A tyrosine on one helix of the target, PyrR from Betaproteobacteria, stands between a run of mostly hydrophobic helical residues and a neighbouring patch of strands and loops. The binder is a 126-residue nanobody, numbered sequentially along its chain rather than by an antibody scheme. Structures and binding effects here are a model's best guesses, not measurements.

Target sequence: MTGNGEQGKAKAAGAAGHLMLDAEALYRELVQGVAALLGPASRLVGITSGGAWLAETRLPFDVNAAQVIVLDDVLYTGRTIRAVVNELFDYGRPASVKLAVLVDRGGRELPIQADFAAARVSVAASQSLALERDAAGAFAFELRARP

Starting nanobody: QVQLVESGGGSVQAGGSLRLSCAASGNTLYILVYGWFRQAPGKEREGVAALNAYTGDTYYADSVKGRFTVSLDNAKNTVYLQMNSLKPEDTALYYCAALELVFNFGRSSHREKIYWGQGTQVTVSA

Here is the predicted structure of the unmutated complex.
């Protein structure tokens, strides 16, 4: 499997290192996808670049076991997600853990997948994909060679 | 940026009804959930009802199920809380809230922002 599913795949730039992803449109898709995953016990957890927990988002009800939705911008190897899941279970017993990402770039090293991805792209292992703010202040994806 | 303005609070006798309104203005495109909270004197703020802005799913605290109904009028961008069969225990300051998904530039993470209204008092006398 190439990791290039027909649904949700965004058109990636070629070898020139330009990636033609509309980050604002993908962000709107992410909000809609996260909304579809929500339930009465859902908690949203964001991931920092260092793997630490960000501020937890809660629905207005305090319910039984948490149904955690982990949010990340780019899903790559899955290693960061595995670390986050391990940490979640150290804190408590969530009833479920789901993953929503803006972009699935392929290159998985673990059997981990997102429950929602706004876009799927193929990025070479020699490259990195980062979400940046452009000169106009809008969000954009940037494809760079890895050091 | 979203602003929320509540209205419709007041005094009513037990068994009566009230309808709260929450007018939302600004960019509501990224709002996931609208909610109603309440805070009685000496108690912590508690969730009363919530509505998923995209799916329309509704959620209620056990103490209000069957009596309260939350709804959204997209044309008016207004969230309602219909409160029927009111009890003295429903006396509280009621707040409208909106949960926005915010994506932080350059920090590889999401976070939420909750917008709150100023609150509207509901008083139910025995």
């Amino acid at each position: 499997m190439t990791g290039n599913g027909e649904q949700g795949k965004a058109k990636a730039a070629g070898a020139a290192g330009h990636l033609m992803l509309d980050a604002e449109a993908l962000y709107r898709e992410l909000v809609q996808g996260v909304a579809a995953l929500l339930g009465p016990a859902s908690r949203l957890v964001g991931i920092t670049s260092g793997g630490a927990w960000l501020a937890e988002t809660r629905l207005p009800f305090d319910v039984n076991a948490a149904q955690v939705i982990v949010l990340d911008d780019v899903l790559y190897t899955g290693r960061t997600i595995r670390a986050v899941v391990n940490e979640l279970f150290d804190y408590g017993r969530p009833a479920s853990v789901k993953l929503a990402v803006l972009v699935d770039r392929g290159g998985r090293e673990l059997p981990i997948q997102a429950d929602f991805a706004a876009a799927r792209v193929s990025v070479a292992a020699s490259q990195s994909l980062a979400l940046e703010r452009d000169a106009a202040g809008a969000f954009a994806f940037e494809l760079r060679a890895r050091p | 940026q979203v602003q929320l303005v509540e209205s419709g609070g007041g005094s009513v006798q037990a068994g009566g009804s009230l309808r709260l309104s929450c007018a939302a203005s600004g960019n509501t495109l990224y709002i996931l959930v609208y909610g109603w909270f309440r805070q009685a004197p000496g108690k912590e703020r508690e969730g009363v009802a919530a509505l998923n802005a995209y799916t329309g799913d509704t959620y209620y605290a056990d103490s209000v199920k069957g009596r309260f109904t939350v709804s959204l009028d997209n044309a008016k961008n207004t969230v309602y809380l219909q409160m029927n069969s009111l009890k003295p225990e429903d006396t509280a300051l009621y707040y409208c809230a909106a949960l926005e998904l915010v994506f932080n530039f350059g920090r590889s993470s999401h976070r939420e922002k909750i917008y709150w209204g100023q609150g509207t008092q509901v008083t139910v006398s025995a």

Initially, the nanobody's CDR1 and CDR2 lie along the helix, while CDR3 hydrogen-bonds to that tyrosine, Tyr27, and reaches the adjoining patch. Each variant is compared with the template, the best design so far. Mutated residues belong to the nanobody.

With valine in place of Phe103 and tyrosine in place of Ser109, both in CDR3, computed binding holds level. Valine keeps the backbone hydrogen bond and packing with target Tyr27 but gives up target Asp73, Leu102, Leu131 and Phe139. Tyr109, like the serine, only grazes the target, so the contacts do not explain why the loss costs nothing overall. The template stays.

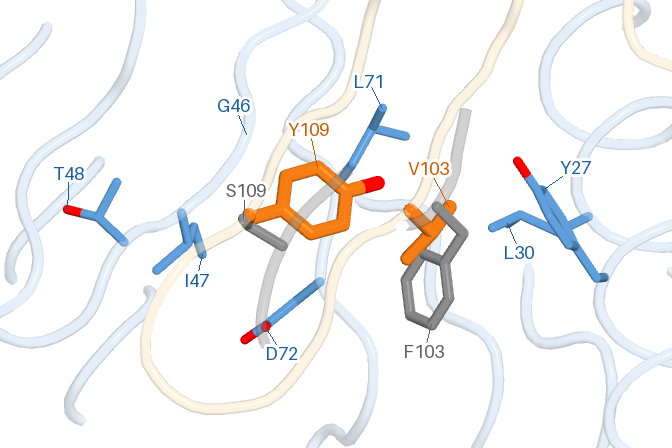
Val103 and Tyr109 near target Tyr27, Ile47 and Thr48, with old side chains gray, new ones orange and target residues blue. Dashes in these pictures mark polar contacts in a single prediction; the text follows the consensus of the predictions, so the two can differ.

Phenylalanine in place of Leu32, in CDR1, lowers computed binding. Leucine fits against Val31, Val34 and Ala35 of the target helix. The variant has no reliable placement, perhaps because a rigid ring is too bulky there.

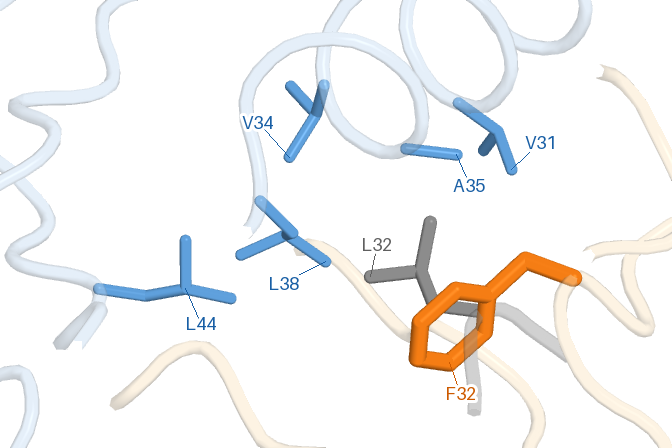
Phenylalanine at 32 beside target Val31, Val34 and Ala35.

Histidine in place of Asn52 (CDR2), together with arginine in place of Leu101 (CDR3), sends computed binding sharply down. Asn52 hydrogen-bonds to the backbone of target Ala35, and Leu101 nestles against target Tyr27, Leu30 and Val31. The model cannot dock this variant with confidence. A charge among those hydrophobic residues is a plausible cause, but either mutation could be responsible.

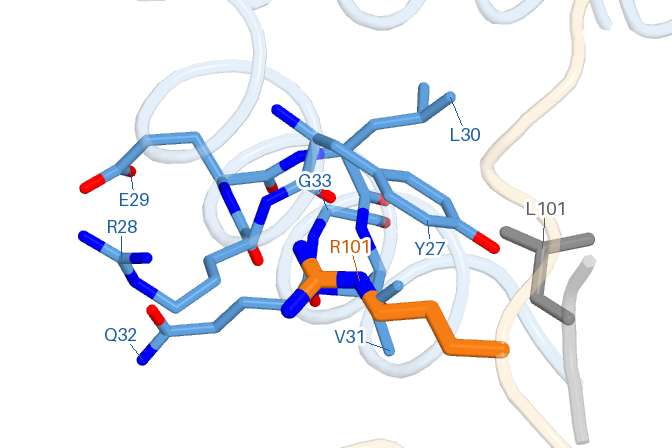
Arginine at 101, overlaid on the earlier design's pose, near target Tyr27, Leu30 and Val31.

Tryptophan in place of Leu101 also brings computed binding far down, and no dependable pose emerges. Being hydrophobic is apparently not enough: the large indole probably overfills the space that leucine occupies.

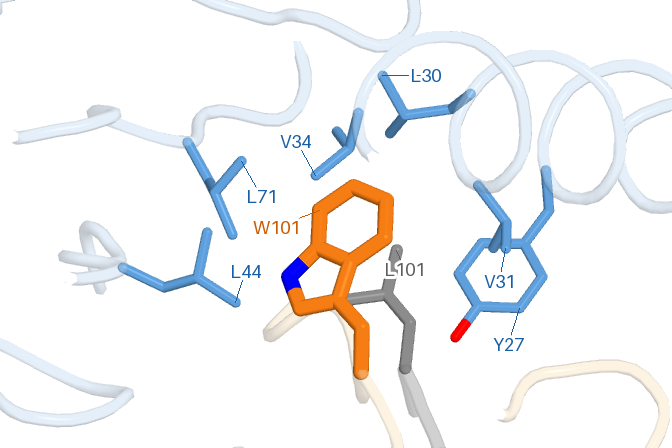
Tryptophan at 101 among target Tyr27, Leu30, Val31 and Leu71.

Pairing isoleucine in place of Tyr59 (CDR2) with tryptophan in place of Val102 (CDR3) leaves computed binding about where it was. Isoleucine rests on target Pro40 and Phe61 as tyrosine does, and residue 102 just brushes target Tyr27 at either size. Both positions seem tolerant, but neither mutation is kept.

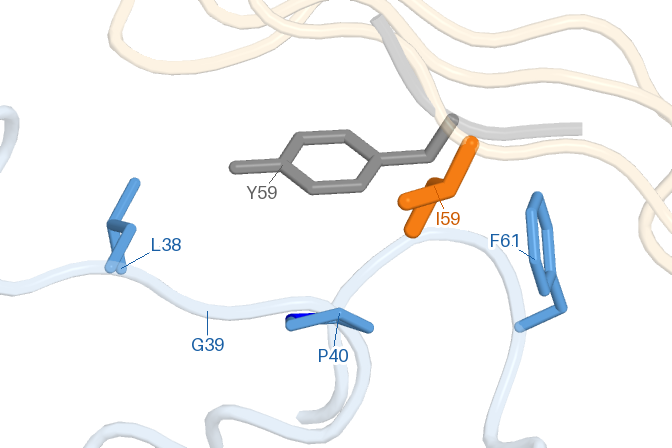
Isoleucine at 59 beside target Pro40 and Phe61.

Given tyrosine in place of Phe103 and leucine in place of Phe105, computed binding falls. In the template, these CDR3 rings both lean on target Phe139, with Phe105 also reaching target Arg133. The variant's placement is uncertain. The added hydroxyl may fit poorly, or leucine may cover too little surface; the pair cannot be separated.

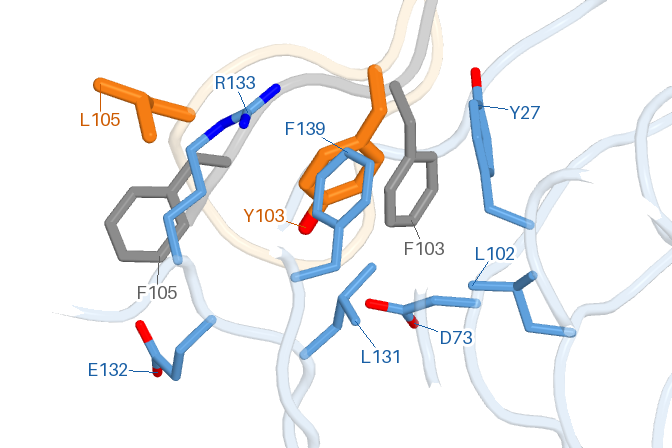
Tyr103 and Leu105 near target Tyr27, Leu131, Arg133 and Phe139.

Threonine in place of Leu101 causes a steep drop in computed binding, again without a trustworthy pose. Shorter and partly polar, threonine presumably cannot fill leucine's hydrophobic niche on the helix.

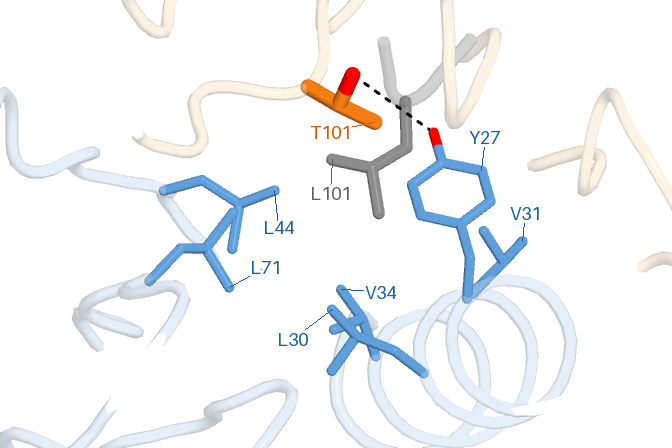
Threonine at 101 facing target Tyr27, Leu30 and Val31.

With valine in place of Tyr54 (CDR2) and threonine in place of Ser109, computed binding goes up. Valine retains target Gln32 and Ala35 but lets go of Val31, while threonine only skims target Thr48. No added packing accounts for the gain, and neither mutation can take sole credit. This variant becomes the template.

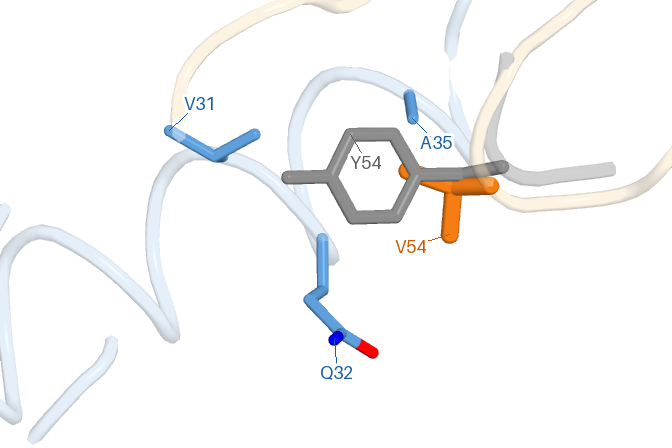
Valine at 54 beside target Val31, Gln32 and Ala35.

Valine in place of Leu101, combined with asparagine in place of Ser108 in CDR3, takes computed binding down. Valine preserves the backbone hydrogen bond to target Tyr27 but loses the packing on Tyr27, Leu30 and Val31, and nanobody Leu32 also slips off Val31. Asn108 finds no lasting partner, where serine had little contact anyway. Valine's short reach is the likelier cause, in keeping with the threonine result.

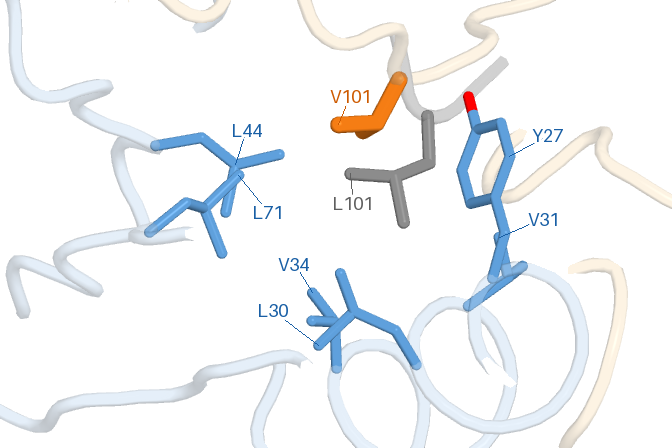
Valine at 101 facing target Tyr27, Leu30 and Val31.

Leucine in place of Glu112, late in CDR3, reduces computed binding and leaves the pose unresolved. In this template the glutamate hardly meets target Leu44, so its contacts offer no explanation.

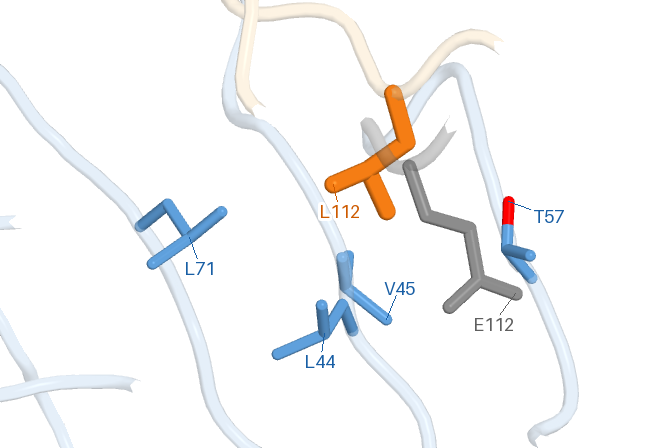
Leucine at 112 near target Leu44, Thr57 and Leu71.

Tyrosine in place of Asn52 drives computed binding far down, with no convincing pose. The small amide suits a hydrogen bond to the backbone of target Ala35, which a long aromatic side chain probably cannot reproduce from the same spot.

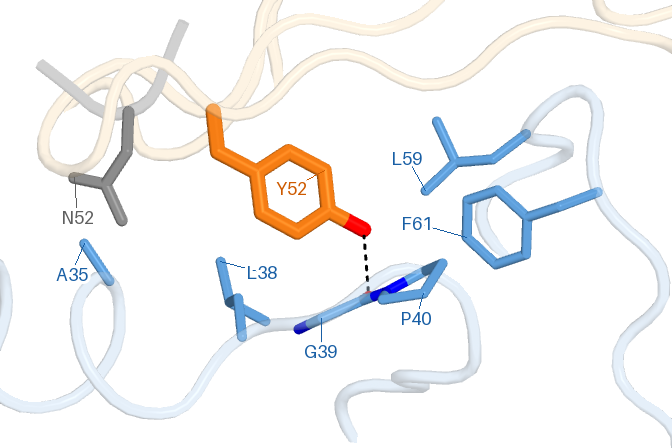
Tyrosine at 52 near target Ala35, Leu38 and Pro40.

With proline in place of Tyr30 (CDR1) and leucine in place of Thr109, computed binding declines. Tyr30 hydrogen-bonds to target Glu24 and covers Tyr27, Arg28 and Val31; proline keeps only a faint touch on Val31. Nanobody Leu32 and Leu101 lose some helix contacts too. Leu109 gains packing on target Thr48 and Leu54, but this seemingly cannot offset the weakened hold on the helix.

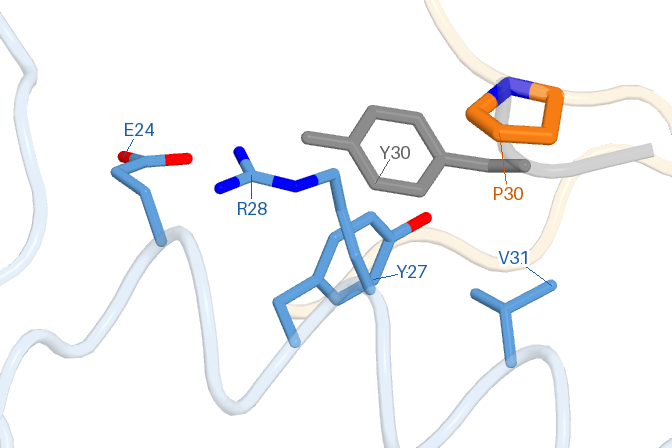
Proline at 30 beside target Glu24, Tyr27, Arg28 and Val31.

Phenylalanine in place of His110, in CDR3, raises computed binding greatly. Histidine packs only on target Leu71, with a backbone-to-backbone hydrogen bond to Gly46. Phenylalanine gives up that bond but reaches target Tyr27, Leu30, Leu71, Asp72, Asp73 and Leu102, a largely hydrophobic hollow that likely prefers a nonpolar ring. The pose shifts as well: nanobody Arg107 forms a salt bridge with target Glu56, Thr109 hydrogen-bonds to the target's Ile47 backbone, and Phe103 gains contact with target Phe139. This is the new template.

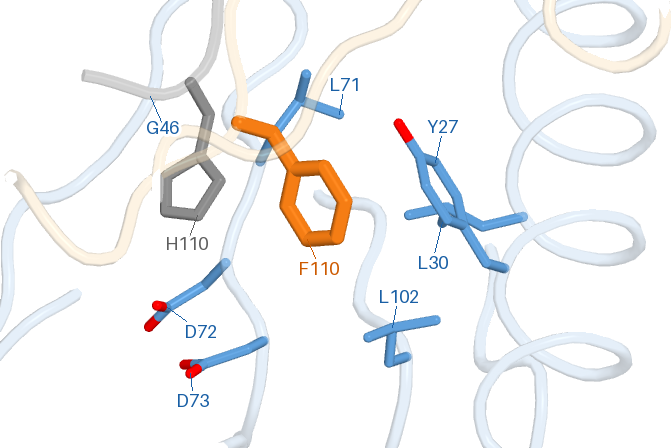
Phenylalanine at 110 among target Tyr27, Leu30, Leu71 and Leu102.

Under leucine in place of Asn52 and glutamine in place of Ser108, computed binding plunges. Leucine touches target Leu38, but its side chain cannot hydrogen-bond to Ala35. Gln108 remains as peripheral as serine. Nanobody Val54 also loses target Gln32, and the Arg107 salt bridge disappears. Since every replacement of Asn52 accompanies a large drop, that position is the main suspect.

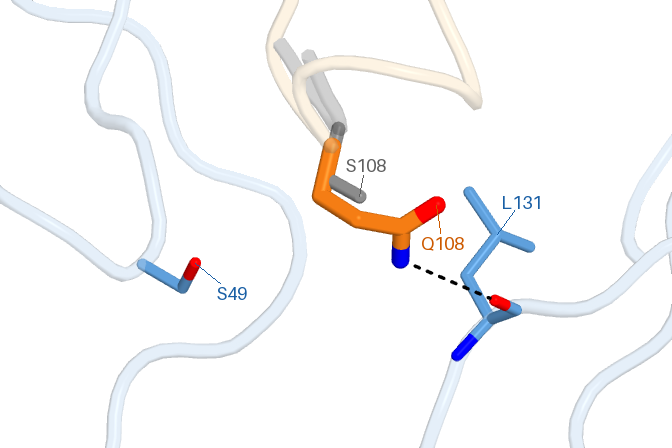
Glutamine at 108 near target Ser49 and Leu131.

Isoleucine in place of Val102 plus arginine in place of Ser108 lifts computed binding. Residue 102 still only brushes target Tyr27. Arginine, unlike serine, asparagine or glutamine here, forms a salt bridge with target Asp73 and packs on Leu131. That is the likeliest source of the gain, though it is not tested alone. Nearby contacts rearrange: nanobody Phe105 gains target Ala23, Leu101 trades packing on Tyr27 and Leu30 for Val34, and Tyr30 loses its bond to Glu24. Both mutations are kept.

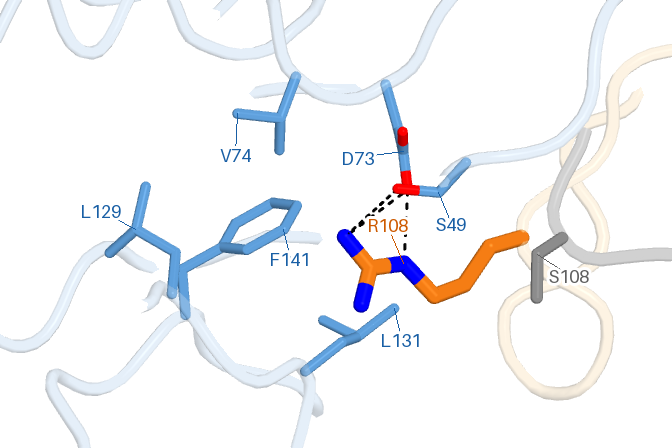
Arginine at 108 beside target Asp73 and Leu131.

That variant is the best overall, with a confidently modelled interface and computed binding far above the start. It carries Val54, Ile102, Arg108, Thr109 and Phe110.

Final nanobody: QVQLVESGGGSVQAGGSLRLSCAASGNTLYILVYGWFRQAPGKEREGVAALNAVTGDTYYADSVKGRFTVSLDNAKNTVYLQMNSLKPEDTALYYCAALELIFNFGRRTFREKIYWGQGTQVTVSA

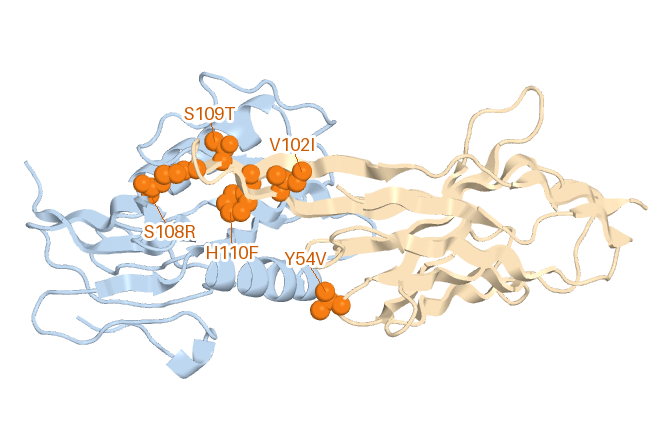
The final complex, with the target pale blue, the nanobody pale orange and side chains that differ from the start as orange spheres.

Against this target, the predictions favor well-fitted hydrophobic side chains backed by a few precise polar contacts. On the nanobody, that means phenylalanine at 110 for the hollow by target Leu30 and Leu71, leucines at 32 and 101 against the helix, and asparagine at 52 for the Ala35 backbone. Tyr30 covers the helix, the backbone at 101 and 103 bonds to target Tyr27, and a long positive side chain at 108 appears to suit target Asp73. Positions 59 and 102 look more forgiving, and valine suffices at 54.

The predictions disfavor larger, shorter or polar replacements at 101, phenylalanine at 32, leucine at 112 and each substitution tried at 52. Proline at 30 and the combined exchange of Phe103 and Phe105 for tyrosine and leucine are also best avoided, though that evidence comes only from paired mutations.